A binder for this site on 3-hydroxybutyryl-CoA dehydratase from Rhodoblastus faces a chemical problem: the surface is mostly β-strand, with charged side chains interspersed among hydrophobic ones. Covering the greasy groups is favorable, but any charge stripped of water needs a new partner. All structures and binding effects here are computed, not measured, and may be mistaken.

Target: MTAKWKTYYFEDLSLGMRETIAKTVTHDDIVSFAHLSGDHNPLHLDDDFAAQTQFGKRIAHGLFTASLISAVIGTHMPGPGAIYLQQSLTFKGPVHIGDEVIVSVEVAELIERGARCKLYCLATVAGKPVLEGDALVKVPARKTAAPKETAQA

Starting nanobody: QVQLQESGGGLVQPGGSLRLSCSASGSGLFSYRAGWYRQALGKQRELVANIYRSGTATYIDSVKGRFTISRDNAKNMVYLQMNSLKPEDTAVYFCNAEGLTGRHPGDTLDYWGQGTQVTVSS

Folding the sequences together gives this model.
Amino acid sequence: MTAKWKTYYFEDLSLGMRETIAKTVTHDDIVSFAHLSGDHNPLHLDDDFAAQTQFGKRIAHGLFTASLISAVIGTHMPGPGAIYLQQSLTFKGPVHIGDEVIVSVEVAELIERGARCKLYCLATVAGKPVLEGDALVKVPARKTAAPKETAQA
Amino acid sequence: QVQLQESGGGLVQPGGSLRLSCSASGSGLFSYRAGWYRQALGKQRELVANIYRSGTATYIDSVKGRFTISRDNAKNMVYLQMNSLKPEDTAVYFCNAEGLTGRHPGDTLDYWGQGTQVTVSS
């Protein structure tokens, strides 16, 4: 049976493993996110309004950028089967239409009880951090059989 | 060119403490993560602790509860406080820095210090 996706099981993870995606932000992305979320703040949608702000131009919703963390976690590492438990977010800078956002997650801690993984999350634009945080996820485990005496030593 | 300088190693009795310091020559060297590795005689270099730019710290199991990694961004410094030292902790300790470069988080440069000897006499 050939899988259409890759799943990292808890036993497949090690500290420092890193996965990355890239997304170029479009006008249509921002409009779609506004409609989906209900967040029609003119900072994201109206050039005249945004021009009067410290940003000067429209910016993407902070949570649009954050949603890309979910994409890495859900489709790359750990991938399908992971259950998202917690996410902290710190917004470090603006994201504009046309920016390429690069989002990475890295295994920062493995918690054997409950097969949980803490991921350090970072998003950058042109090498500058725009978003960072930590995610806690439950990871599928390959086996829960009683441990062999040598495997648990 | 030396970009990372470790200090604070030395000889200590079991149960003692040492504080290792790592200074960076420039402001960007720790911009993704910094860490401490160690290499005992005849063994491979192993991770001891990492600290990410956010302050999130991770440790290998054998040092949890005894070692604490920290950073001082204003001074471009990373520290490793080592308490309850054991003979098994004897090794050369290396500071490692990973800084963001270019356009991608995956575009990082690794820097390594020259190492500082920690000896826990039995």
């Amino acid at each position: 049976m050939t899988a259409k996706w890759k799943t990292y099981y808890f036993e497949d993870l090690s500290l420092g493993m890193r996965e990355t995606i890239a997304k170029t932000v479009t006008h249509d992305d921002i409009v779609s996110f506004a409609h989906l979320s209900g967040d029609h703040n003119p900072l994201h949608l109206d050039d005249d309004f945004a021009a009067q702000t410290q940003f000067g131009k429209r910016i993407a919703h902070g949570l649009f950028t954050a949603s890309l963390i979910s994409a890495v976690i859900g489709t790359h590492m750990p991938g399908p089967g992971a259950i998202y438990l917690q996410q902290s977010l710190t917004f470090k800078g603006p994201v504009h239409i046309g920016d390429e956002v690069i989002v990475s997650v890295e295994v920062a801690e493995l918690i054997e009880r409950g097969a949980r993984c803490k991921l350090y999350c970072l998003a950058t634009v042109a090498g500058k951090p725009v978003l960072e945080g930590d995610a806690l996820v439950k990871v599928p485990a390959r086996k829960t059989a009683a441990p062999k005496e040598t495997a648990q030593a | 060119q030396v970009q990372l300088q470790e200090s604070g190693g030395g000889l200590v009795q079991p149960g003692g403490s040492l504080r290792l310091s790592c200074s960076a020559s420039g402001s960007g060297l720790f911009s993704y993560r910094a860490g401490w590795y160690r290499q005992a005689l005849g063994k491979q270099r192993e991770l001891v602790a990492n600290i990410y730019r956010s302050g999130t710290a991770t440790y290998i199991d054998s040092v949890k509860g005894r070692f604490t990694i920290s950073r001082d961004n204003a001074k471009n410094m990373v520290y490793l406080q080592m308490n309850s030292l054991k003979p098994e902790d004897t090794a050369v300790y290396f500071c490692n820095a990973e800084g963001l470069t270019g356009r991608h988080p995956g575009d990082t440069l690794d820097y390594w210090g020259q190492g500082t000897q920690v000896t826990v006499s039995s």

Numbering is sequential along each chain, not by an antibody scheme. Mutations are always in the binder, and each variant is compared with its parent, the best design so far.

## Variant 1

Is the interaction with the target likely to be reinforced by L100P?

Result: No, it is predicted to be severely undermined. In CDR3, L100 rests against target L122, while the proline variant cannot be placed reliably. Proline may both shorten that hydrophobic reach and distort the loop.

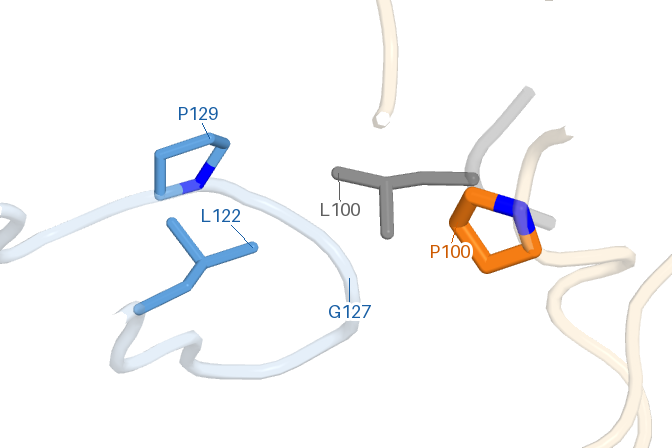
L100P overlaid on the parent's pose near target L122, G127 and P129, with the old side chain gray, the new orange and target residues blue. Here and below, any dashes link polar atoms that lie close in one sampled model; the text follows the consensus of the predictions, so the two can differ.

## Variant 2

Would R33V, T56Y and H104L make the binder better?

Result: Probably not; the prediction is far worse, with no dependable binding geometry. In the parent, R33 grazes target E106, T56 hydrogen-bonds to target D134, and H104 lies against target I102. Any of the three changes could be responsible.

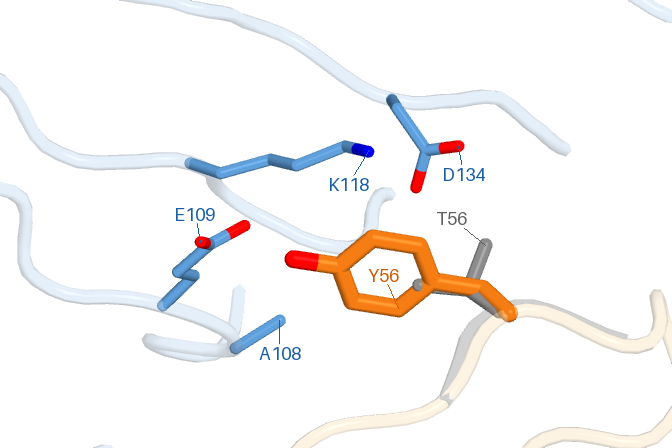
T56Y overlaid on the parent's pose near target K118 and D134.

## Variant 3

Consider Y32R, T56N and H104M. Do they raise, lower or preserve binding?

Result: They sharply lower predicted binding, leaving the placement uncertain. In CDR1, Y32 nestles among target R18, E106, Y120 and L122 and hydrogen-bonds to E106. Arginine would replace that ring with a positive charge near R18, a plausible cost, though the other mutations also alter contacting residues.

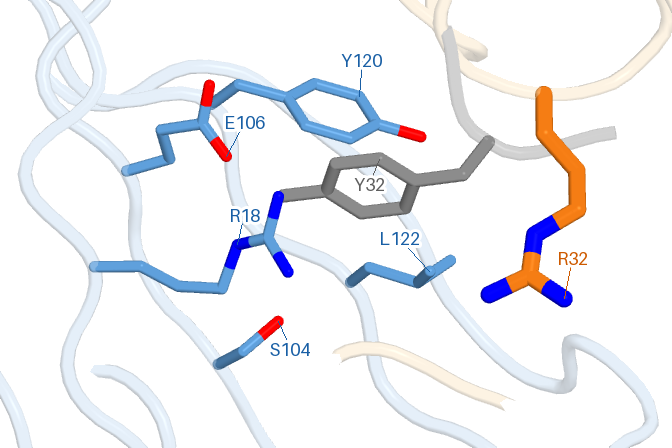
Y32R overlaid on the parent's pose near target R18, E106, Y120 and L122.

## Variant 4

What do Y32F, R33K and R53Y do to the strength of the complex?

Result: They are predicted to weaken it greatly, and no trustworthy arrangement emerges. Y32F removes the hydroxyl available to target E106, and R53Y removes the charge pairing with target E132. Their effects cannot be separated from that of R33K.

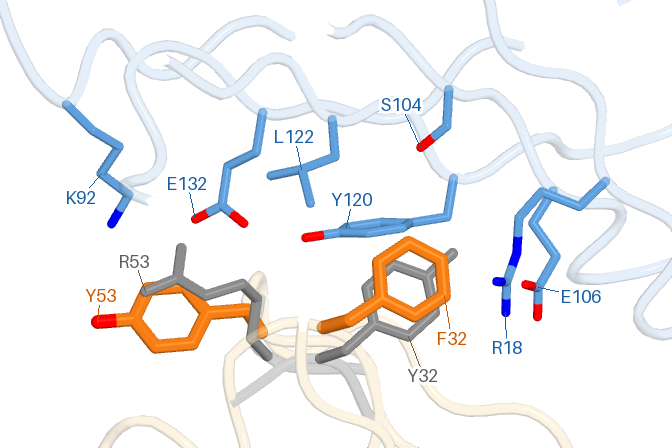
Y32F and R53Y with target R18, E106 and E132.

## Variant 5

Were the binder to carry R33N and R103H, how would it fare?

Result: Likely far worse than the parent, with no reliable modelled fit. R33 only brushes target E106, and R103 skims target T124, A126 and G127. Such light contacts do not explain the collapse.

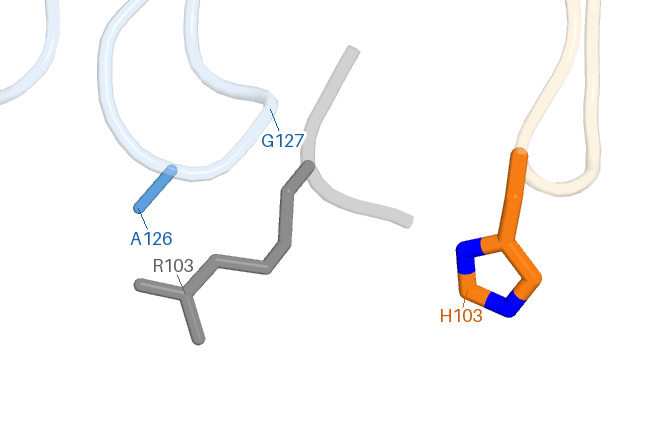
R103H overlaid on the parent's pose near target A126 and G127.

## Variant 6

Does the variant with S54G, G102P and R103S hold the target more tightly?

Result: Seemingly yes; predicted binding improves, and this becomes the parent. Position 54 eases off target E132, position 102 still grazes target A126 and G127, and position 103 loses touch. Binder H104 and P105 also lose packing with target I102 and T124, respectively. Contacts do not explain the gain; perhaps proline steadies CDR3.

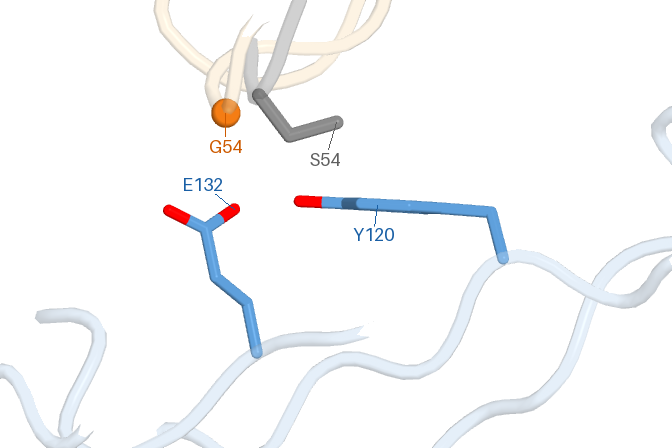
S54G with target Y120 and E132.

## Variant 7

Is the interaction likely to be reinforced by T58A and P105K?

Result: Yes, it is predicted to be reinforced, and both carry forward. A58 still touches target A108 but loses threonine's hydrogen bond to its backbone. K105 only brushes target I102, where proline met both I102 and A126. Elsewhere, binder R33 gains a salt bridge to target E106, despite nearing the positive R18, and framework L47 meets target L15. The benefit may come from this resettling.

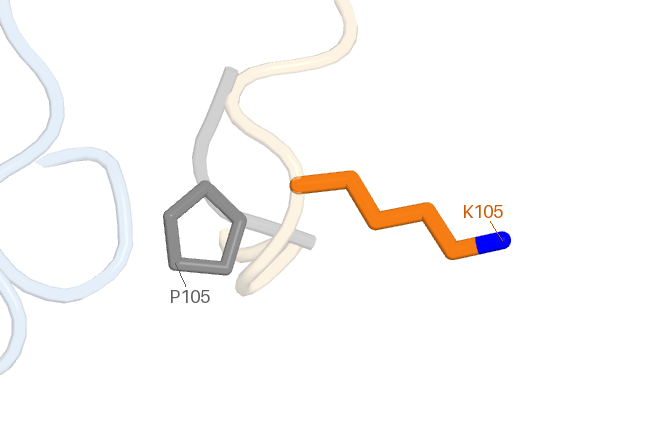
P105K with the old binder overlaid on the new pose and no target residue close enough to draw.

## Variant 8

Would Y59T and P102Y make the binder better?

Result: Probably not; the prediction looks about unchanged, so the parent stays. Position 59 loses its faint touch on target L15. Y102 leans on target G127 and K128, and binder S103 gains a backbone hydrogen bond to G127, but binder L100 leaves target L122 and T124. Gains and losses may cancel.

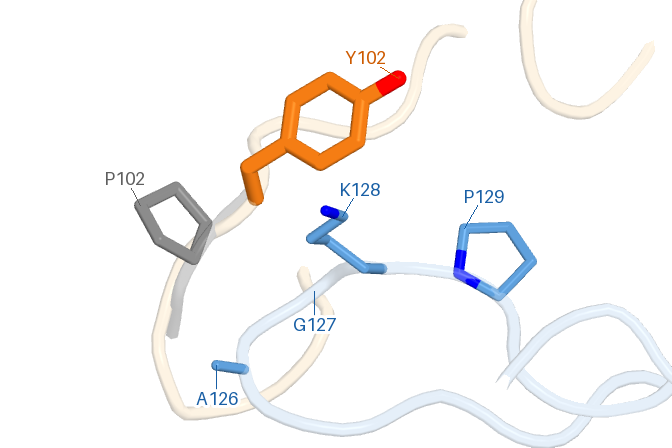
P102Y with target A126, G127 and K128.

## Variant 9

Consider G54F. Does it raise, lower or preserve binding?

Result: It lowers predicted binding steeply. In the current parent, the G54 backbone hydrogen-bonds to target E132. Phenylalanine instead presses against target K92 and E132, suggesting that a bulky ring between charged groups is a poor trade for that bond.

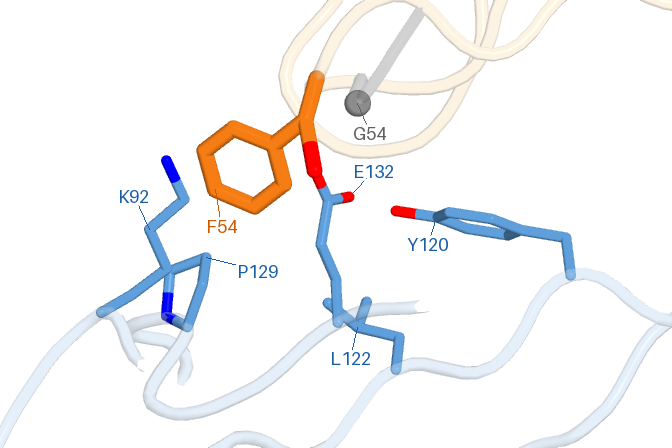
G54F with target K92 and E132.

## Variant 10

What does R53G do to the strength of the complex?

Result: Nothing notable is predicted, and R53 stays. Glycine only grazes target Y120 and E132, giving up a salt bridge to E132 and packing against target P129. It also removes a positive charge near target K92, which may offset those losses.

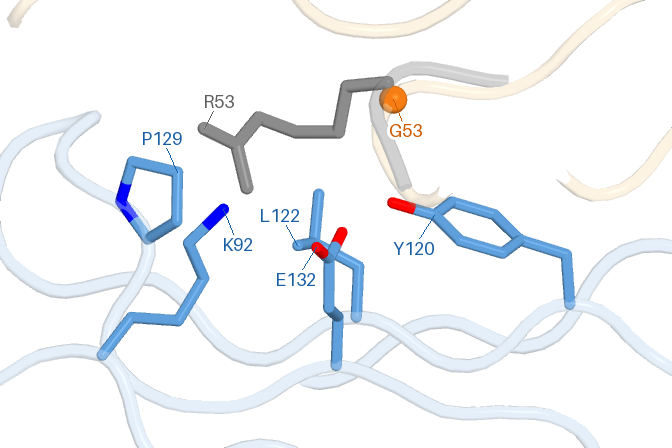
R53G with target K92, Y120, P129 and E132.

## Variant 11

Were the binder to carry S103R, how would it fare?

Result: It is expected to fare worse than the parent. Neither residue keeps a steady hold on the target, so contacts offer no explanation. The reversal does suggest that R103S contributes to the gain in variant 6.

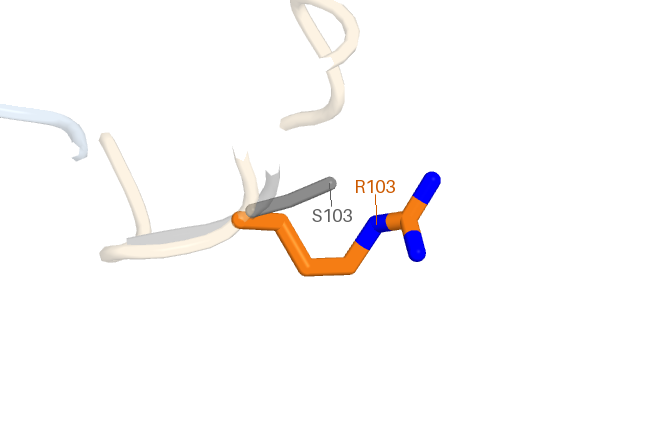
S103R, with no target residue close enough to draw.

## Variant 12

Does the variant with Y32W, Y52F and L100S hold the target more tightly?

Result: Seemingly not; its predicted grip loosens greatly. W32 retains only target L122, losing hydrogen bonds to target R18 and E106. F52 keeps its packing but cannot hydrogen-bond to E106, and S100 abandons target L122, T124 and P129. Polar and hydrophobic anchors go together, so no single mutation can be blamed.

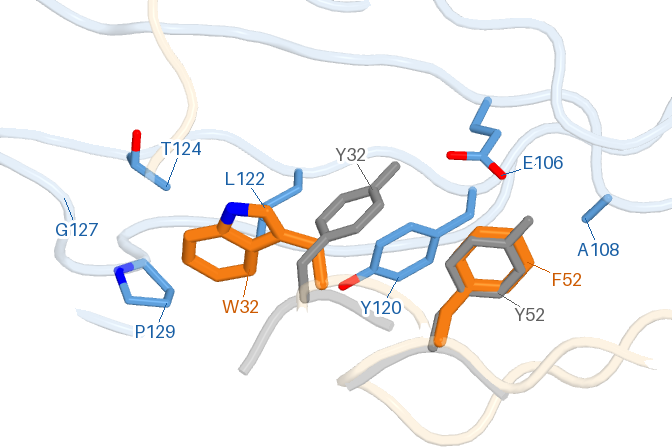
Y32W and Y52F with target E106, A108, Y120 and L122.

## Variant 13

Is the interaction likely to be reinforced by L100I, T101H and G106I?

Result: No, it is predicted to be undermined. I100 keeps leucine's partners and adds target G127, H101 brushes only G127, and I106 loses glycine's slight contact with target I102. These small shifts leave the decline unexplained, though β-branched residues may strain CDR3.

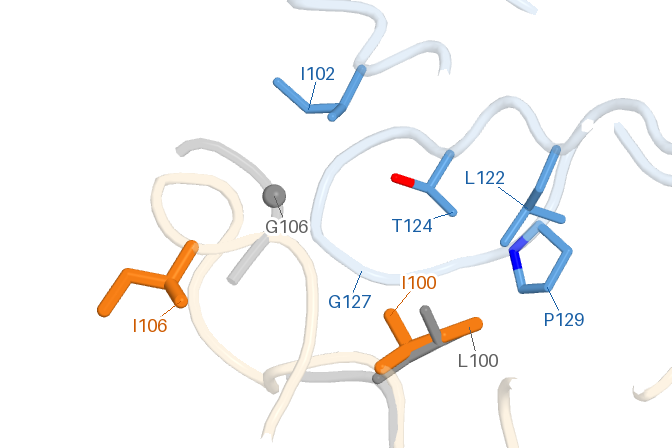
L100I and G106I with target I102, L122, T124, G127 and P129.

## Variant 14

Would Y52Q, G54S and Y59F make the binder better?

Result: Probably not; the prediction is far worse, with no convincing placement. In CDR2, Y52 hydrogen-bonds to target E106 and covers target A108 and Y120. Losing its ring is the leading suspect, since the starting design tolerates S54 and Y59 hardly reaches the target.

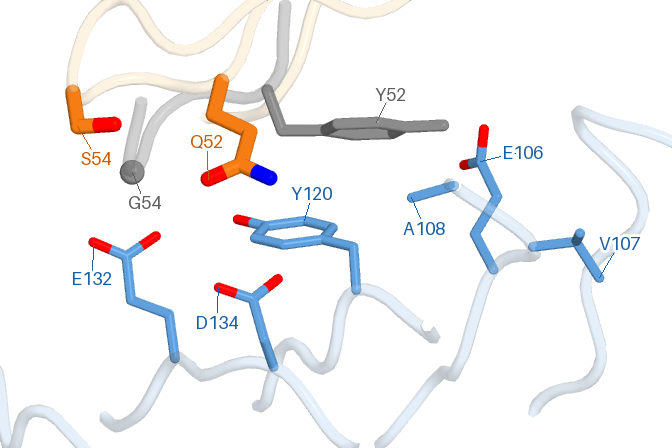
Y52Q and G54S with target E106, A108, Y120 and E132.

## Variant 15

Consider T56D. Does it raise, lower or preserve binding?

Result: It drastically lowers predicted binding, and the complex cannot be modelled with confidence. T56 sits against target D134 and hydrogen-bonds to it. Aspartate probably replaces that bond with repulsion between two carboxylates.

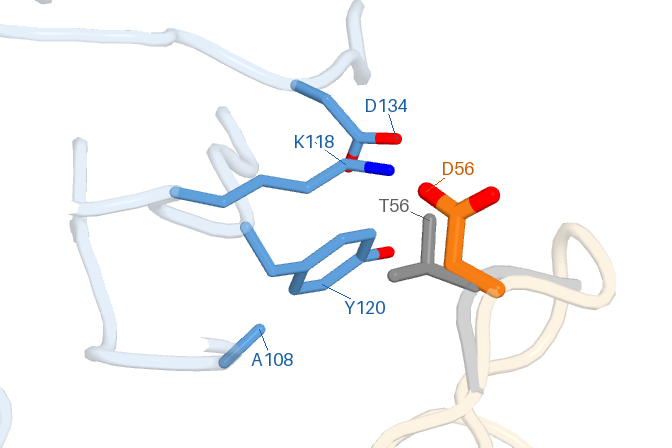
T56D overlaid on the parent's pose near target K118 and D134.

## Variant 16

What does R33K do to the strength of the complex?

Result: It is predicted to strengthen it, and K33 is kept. Like arginine, lysine forms a salt bridge with target E106 while lying near target R18; binder P102 now also settles against target A126. The smaller charged group may fit better. This points to Y32F or R53Y as the trouble in variant 4, although the parent differs.

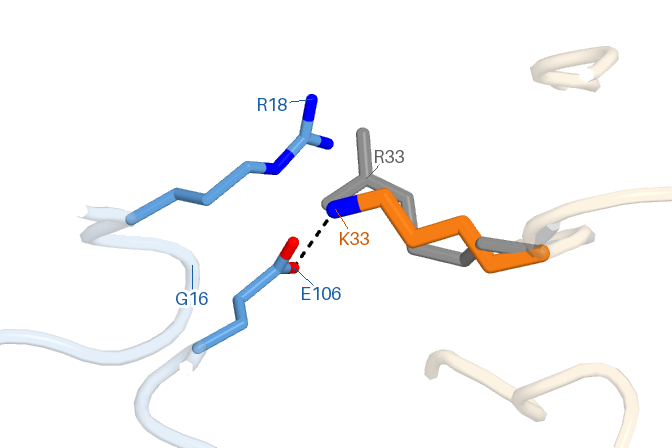
R33K with target R18 and E106.

## Variant 17

Were the binder to carry F30S, A34M and H104S, how would it fare?

Result: Likely worse than the parent, by prediction. Positions 30 and 34 make no lasting target contact either way. S104 loses histidine's hydrogen bond and packing with target E100, while binder Y32 loses its bond to target E106. The two CDR1 mutations may displace Y32 indirectly.

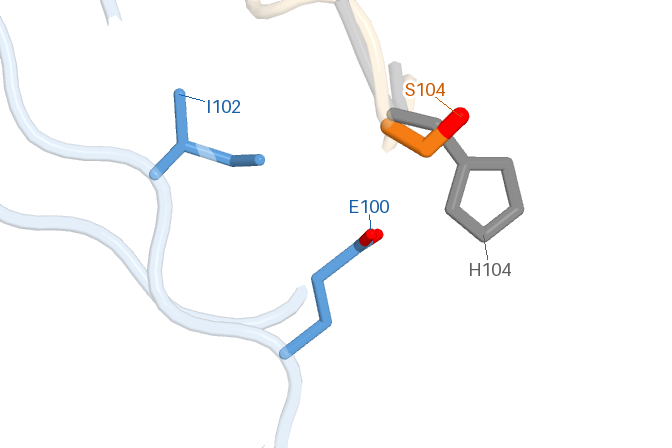
H104S with target E100 and I102.

## What the target wants

The best design is variant 16, which carries R33K, S54G, T58A, G102P, R103S and P105K and is predicted to bind far better than the start.

Final nanobody: QVQLQESGGGLVQPGGSLRLSCSASGSGLFSYKAGWYRQALGKQRELVANIYRGGTAAYIDSVKGRFTISRDNAKNMVYLQMNSLKPEDTAVYFCNAEGLTPSHKGDTLDYWGQGTQVTVSS

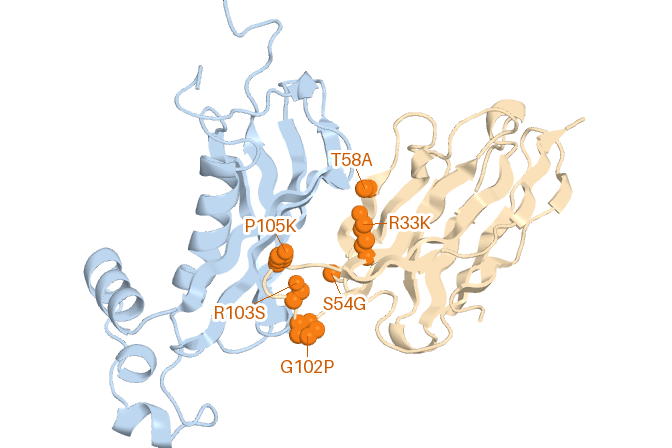
The final complex, with the target pale blue, the binder pale orange and side chains that differ from the start as orange spheres.

The predictions favor binder tyrosines at 32 and 52, whose rings cover target Y120 and whose hydroxyls can bond to target E106, though neither is tested alone. They favor leucine at 100 against target L122, T124 and P129. Around this core, binder K33 pairs with target E106, binder E98 with target R18, and binder H104 hydrogen-bonds to target E100.

In CDR2, the predictions favor glycine at 54, leaving its backbone free to meet target E132, and threonine at 56 as a neutral partner for target D134. The salt bridge from binder R53 appears dispensable. The choices to avoid are proline at 100, a bulky ring at 54, negative charge at 56 and arginine at 103.